Biochemist: The target is a DUF3224 domain-containing protein from Pseudomonadota.

Target sequence: MLEFKLVTRPVDVKVTEVANVEGQTVMSGKMFGVAFFKDGRIAVKDFVNSSDLLKGSGPMFGYSTYTFDDGSSITARYAGAIKDGKAKGEYTILSGTGTYANATGTGGFESVQSGFKGAFLYDGRFIIKTP

Starting minibinder sequence: SKERFEEEVDKRLDELFELIAKNFGGLTKSQREQIMKFIMKILKKANKVQKSDDDVDEEEEEEAIKKIEKYQKKAKKMLS

Modelled complex:
Amino acid sequence: MLEFKLVTRPVDVKVTEVANVEGQTVMSGKMFGVAFFKDGRIAVKDFVNSSDLLKGSGPMFGYSTYTFDDGSSITARYAGAIKDGKAKGEYTILSGTGTYANATGTGGFESVQSGFKGAFLYDGRFIIKTP
Amino acid sequence: SKERFEEEVDKRLDELFELIAKNFGGLTKSQREQIMKFIMKILKKANKVQKSDDDVDEEEEEEAIKKIEKYQKKAKKMLS
Repeated sequence: MLEFKLVTRPVDVKVTEVANVEGQTVMSGKMFGVAFFKDGRIAVKDFVNSSDLLKGSGPMFGYSTYTFDDGSSITARYAGAIKDGKAKGEYTILSGTGTYANATGTGGFESVQSGFKGAFLYDGRFIIKTP
Repeated sequence: SKERFEEEVDKRLDELFELIAKNFGGLTKSQREQIMKFIMKILKKANKVQKSDDDVDEEEEEEAIKKIEKYQKKAKKMLS
């Protein structure tokens, strides 16, 4: 099991308000992060997020690629929800490269308090199977 | 204003993240942990200003930027 802390920021995000549904927004776009793994590795996270929020709460999903300092990568889909400013989700590993070639597995994440609008913090994990 | 403060913090975080992405190879585990601690301190300072009820006075914003700059500089030294 890999455990990490993740800091993310928006890169190019669009928020669209839904006419005639008060407080409903659809958000999608590119985001970027840095993950600090308990084993001492760092990865950069390139990802696309989509969310469907009523007054800031609702489902979200996206696709993340974590690229480690040795060039290996993991690509995963995530799905979850945001509730009262706190996000929680689950990963499904889709593919990998280098050390993680043909990897499968699962994972999860939950938000940690940041409070600053420009950045989001998470505790995360992967349970990885390599052939 | 809070808007200008937030833009300044965003720029500094972007700069730091870019440096991390380019330069994190070769850092020791301890150095990487310290860089994470500096990022957390930056976010904590930014959050405190952003969560103020009303207009934060100009002096308080300026003081927070100086602190954030200090943490950014320490992290940049480790990444250079």

Structural biologist: Every structure and outcome we discuss is computed, and none rests on a measured affinity.

Biochemist: What happens with F17M, R32H and L43V in the binder?

Structural biologist: That design is computed to be unfavorable. No reliable pose emerges, so the cause is unclear. It alters three contact points at once: F17 lay on the target's V7, R9, F32 and V34, R32 formed a salt bridge with target D69, and L43 met target F116, A119 and L121.

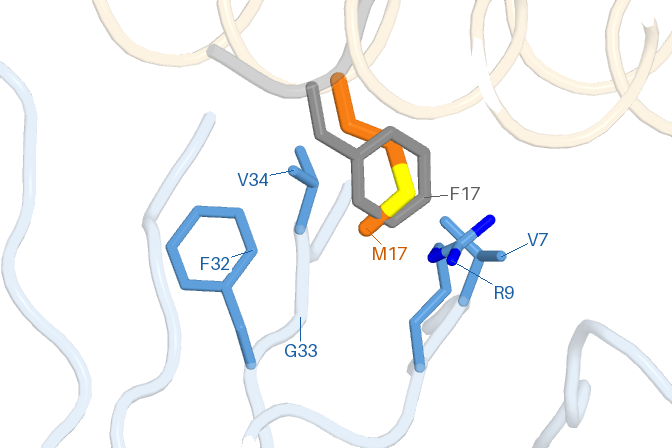
F17M near target V7, R9, F32 and V34, with the old side chain gray, the new one orange and target residues blue. Dashes in these pictures mark polar contacts in a single prediction; the text follows the consensus of the predictions, so the two can differ.

Biochemist: And D10T, F17L and E18Y, all in helix 1?

Structural biologist: They are computed to be strongly favorable, and this design becomes the parent sequence. T10 gives up a salt bridge to target R9 but packs against R9, F116 and G118. The smaller L17 keeps only target V34, while Y18, replacing a glutamate with no steady contact, reaches target F32. Shedding two charges may suit this largely nonpolar surface, though no single mutation can take the credit.

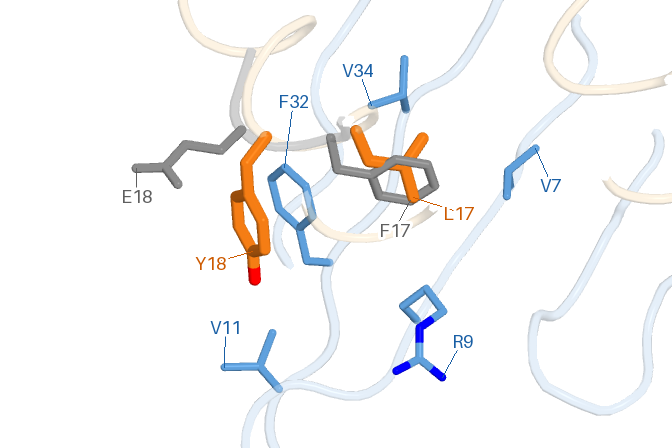
F17L and E18Y beside target V7, R9, F32 and V34.

Biochemist: What about L17V, I35V and Q50K?

Structural biologist: The combination is computed to be strongly unfavorable, with no dependable binding mode. In the parent sequence, these positions touch target V34, F36 and the F116–K117 loop, respectively. The shorter valines may fall short of their partners, and the lysine may be repelled by target K117.

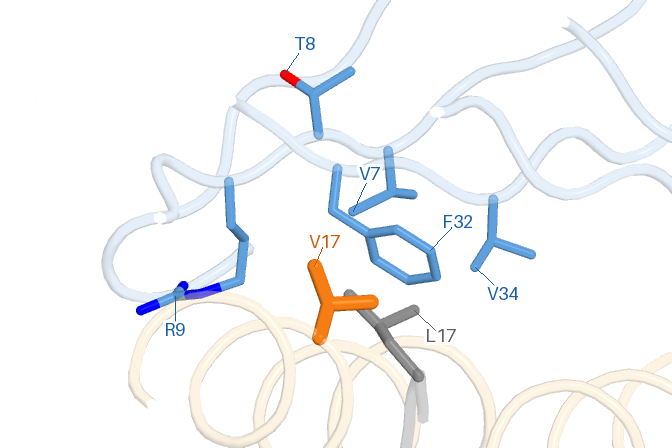
L17V with target V7, R9, F32 and V34.

Biochemist: How do L13M, M36S and A46L fare?

Structural biologist: They are computed to be very unfavorable, and the binder's placement becomes uncertain. L13 only grazed the target, while M36 rested on target F36 and A46 on target F116. Serine may offer too little nonpolar surface, or leucine may crowd F116.

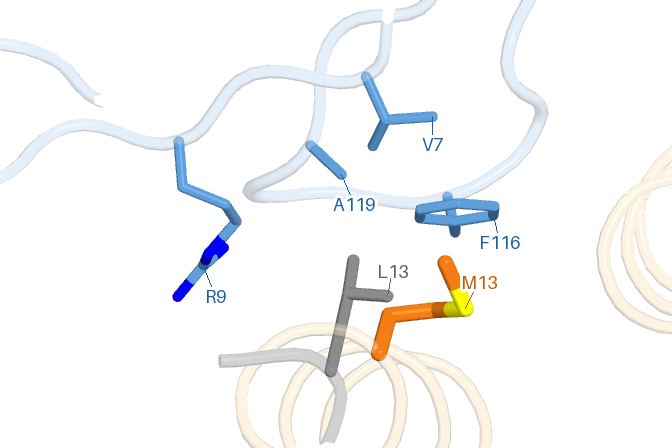
L13M near target V7, R9, F116 and A119.

Biochemist: What does I39Q do alone?

Structural biologist: This helix 2 mutation is computed to be strongly unfavorable. Isoleucine packed against target F36, and with glutamine no convincing complex is predicted. I infer that a polar amide is poorly tolerated against that aromatic ring.

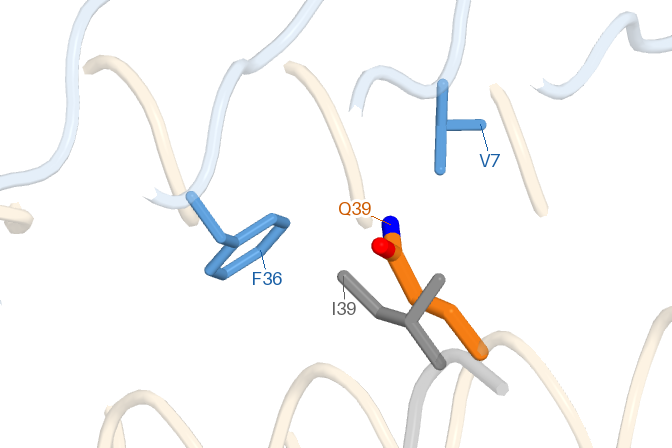
I39Q beside target V7 and F36.

Biochemist: And M36F, one turn away?

Structural biologist: It is computed to be neutral, so the parent sequence stays. Like methionine, the binder's new phenylalanine contacts target F36, and it also reaches target K5. The ring fits, but its extra contact brings no evident benefit.

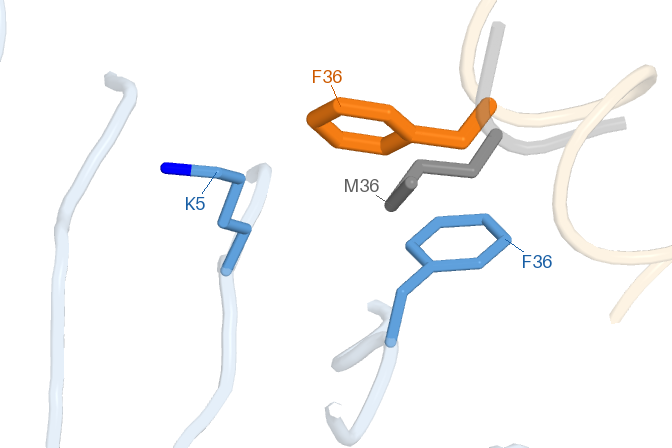
Binder M36F with target K5 and F36.

Biochemist: What about G25R, in the loop after helix 1?

Structural biologist: That one is computed to be favorable and is carried forward. Glycine hardly reached target D69, whereas arginine packs against it and hydrogen-bonds to the backbone of target F68 and D69. A long, positive hydrogen-bond donor plausibly suits this acidic turn.

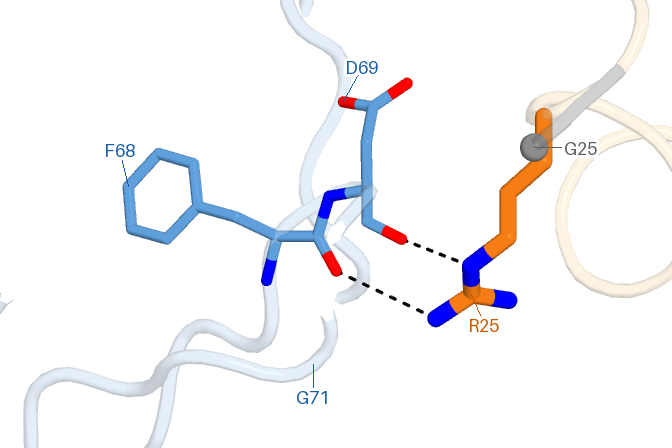
G25R near target F68, D69 and G71.

Biochemist: Does Q50S in helix 2 change anything?

Structural biologist: It is computed to make little difference and is not kept. Serine touches target F116 as glutamine did, which suggests that this contact doesn't need the longer side chain.

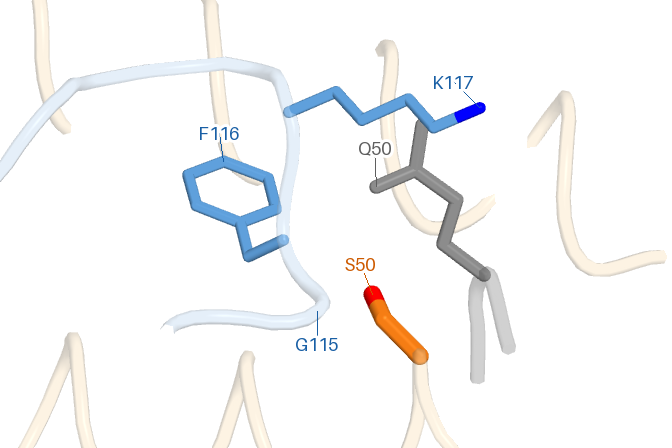
Q50S beside target G115, F116 and K117.

Biochemist: What comes of F24W, K29V and L43Q?

Structural biologist: Together they are computed to be highly unfavorable, leaving no trustworthy pose. F24 sat against target I42, V44, F68 and D69, K29 lay on target G40, and L43 skimmed target V7, A119 and L121. Tryptophan might be too bulky, or glutamine too polar for those neighbors.

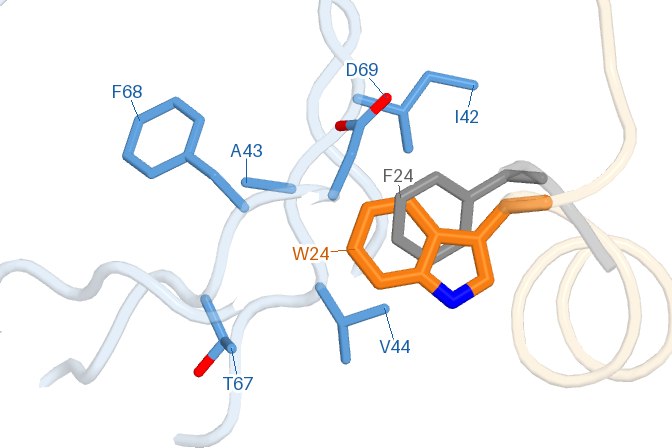
F24W among target I42, V44, F68 and D69.

Biochemist: And K29R with N47G?

Structural biologist: The pair is computed to be favorable, giving a new parent sequence. R29 keeps lysine's contact with target G40 and adds a hydrogen bond to the backbone of target K38. Position 47 only brushes the loop around target F116, before and after. The added bond is a plausible explanation, but neither mutation is tested alone.

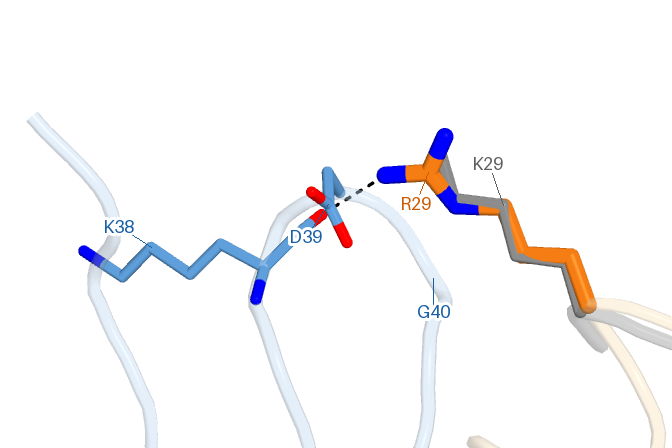
K29R with target K38, D39 and G40.

Biochemist: How about F24M, I39W and L43S?

Structural biologist: This design is computed to be strongly unfavorable. M24 loses target F68, W39 trades target F36 for A119 while keeping V7, and S43 retains only a glancing contact with target F116. Binder T10 also loses its contacts. The large indole may shift the helices, while serine may leave a nonpolar patch poorly covered.

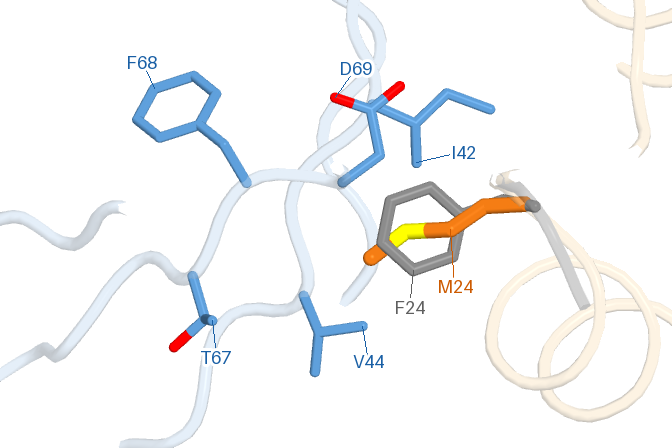
F24M near target I42, V44, F68 and D69.

Biochemist: What do D14L, F24H and M36Q do?

Structural biologist: They too are computed to be very unfavorable. L14 still touches target R9 but cannot form aspartate's salt bridge. H24 loses target V44 and F68, and Q36 loses target K5 while placing an amide against target F36. The missing charge pair or the added polarity could be responsible.

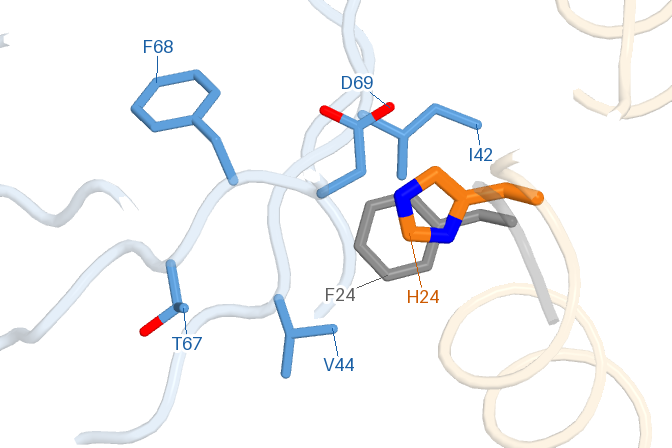
F24H beside target I42, V44, F68 and D69.

Biochemist: And M40L, in helix 2?

Structural biologist: That swap is computed to be neutral and is left behind. Both side chains pack on target L121, so either of these similarly sized hydrophobic residues seems adequate.

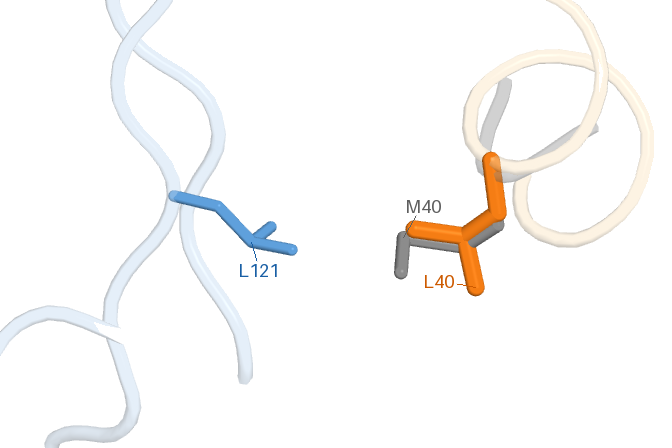
M40L next to target L121.

Biochemist: What about Y18K, F24L and Q50S?

Structural biologist: Overall they are computed to be neutral, leaving the parent sequence unchanged. K18 grazes target F32, as tyrosine does by this stage. L24 loses target F68, and S50 loses glutamine's hydrogen bond to the backbone of target K117. None of those lost contacts appears essential.

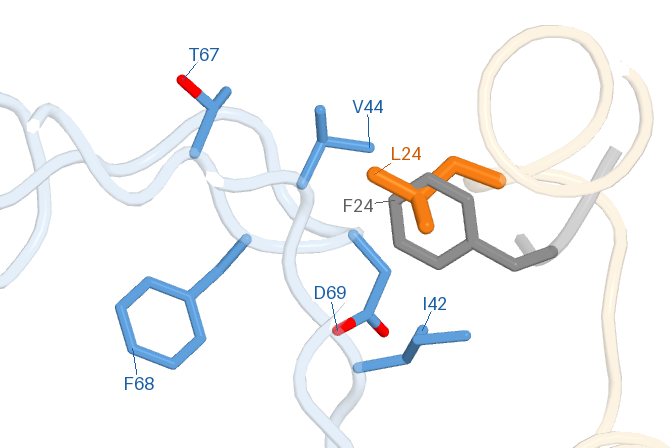
F24L with target I42, V44, F68 and D69.

Biochemist: And if F24H and Q50S come with R32A?

Structural biologist: The set is computed to have little effect and is not adopted. A32 still touches target I42 but loses the salt bridge to target D69 and the hydrogen bond to target G40's backbone. H24 keeps only target I42 and D69, and S50 scarcely reaches target F116. The contacts don't explain why so many losses are tolerated.

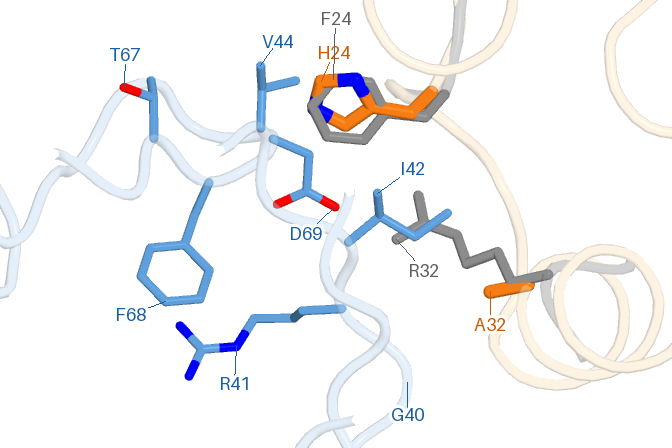
F24H and R32A near target G40, I42, F68 and D69.

Biochemist: How do M36A, I39V and D57P turn out?

Structural biologist: They are computed to be favorable and all enter the parent sequence. A36 and V39 stay on target F36 while giving up target K5 and V7, respectively. Loop position 57 has no steady contact either way. Binder R29 now hydrogen-bonds to target D39's backbone, and binder R32 gains target R41. Smaller nonpolar side chains may let helix 2 settle differently, or proline may stiffen its loop, but their contributions can't be separated.

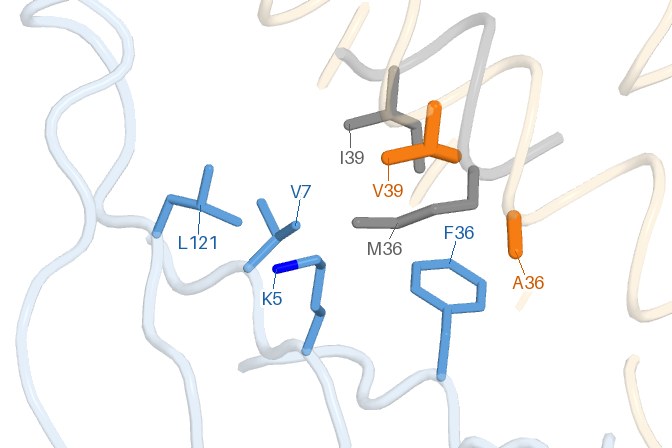
I39V and M36A with target K5, V7, F36 and L121.

Biochemist: What about just F24H and Q50S on this background?

Structural biologist: The pair is computed to be neutral, so neither is kept. H24 loses target V44 and F68 but hydrogen-bonds to target D69, which may compensate. S50 again gives up the bond to target K117's backbone at no apparent cost.

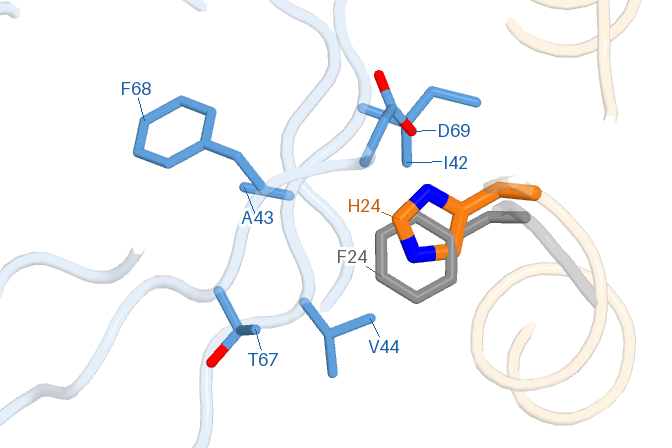
F24H among target I42, V44, F68 and D69.

Biochemist: And F24L by itself?

Structural biologist: It is computed to be about even with the parent sequence, which stands. Leucine keeps target I42 and D69 but loses V44 and F68, so an aromatic ring seems optional here.

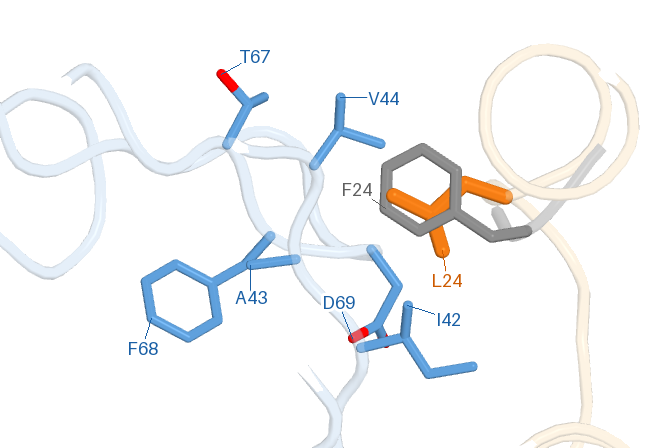
F24L near target I42, V44, F68 and D69.

Biochemist: Which design is best overall?

Structural biologist: The one carrying D10T, F17L, E18Y, G25R, K29R, M36A, I39V, N47G and D57P. It is computed to be far more favorable than the start, with a confidently predicted interface.

Final sequence: SKERFEEEVTKRLDELLYLIAKNFRGLTRSQREQIAKFVMKILKKAGKVQKSDDDVPEEEEEEAIKKIEKYQKKAKKMLS

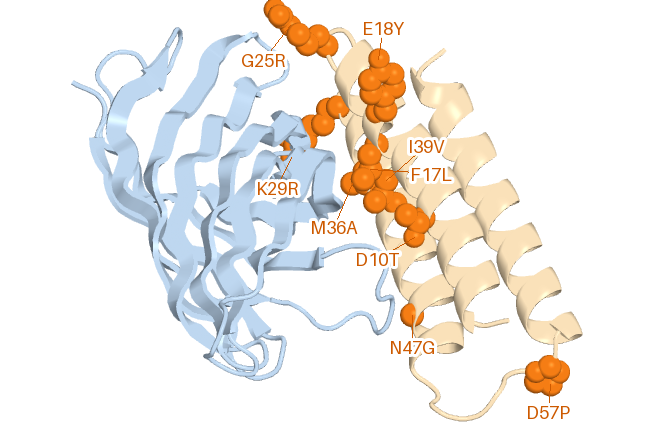
The final complex, with the target pale blue, the binder pale orange and side chains that differ from the start as orange spheres.

Biochemist: So what does this target want from a binder?

Structural biologist: The predictions favor nonpolar coverage of its strands. Binder L17, I20 and A21 cover target F32, V34, I42 and V44, while binder A36, V39, M40 and L43 cover target V7, F36 and L121. Binder V9 and A46 meet target F116. Extra bulk isn't required: position 39 takes isoleucine or valine, 40 methionine or leucine, and 24 phenylalanine, leucine or histidine.

At the edges, they favor arginine at binder position 25, and probably 29, donating hydrogen bonds to the target's loop backbone at D69 and K38–D39. Binder D14 pairs with target R9 and may be worth keeping, whereas the polar contacts of binder R32 and Q50 look dispensable.

The clearest thing to avoid is glutamine at binder position 39. Polar residues at 36 or 43, and tryptophan at 24 or 39, also accompany unfavorable predictions, though only in combination with other mutations.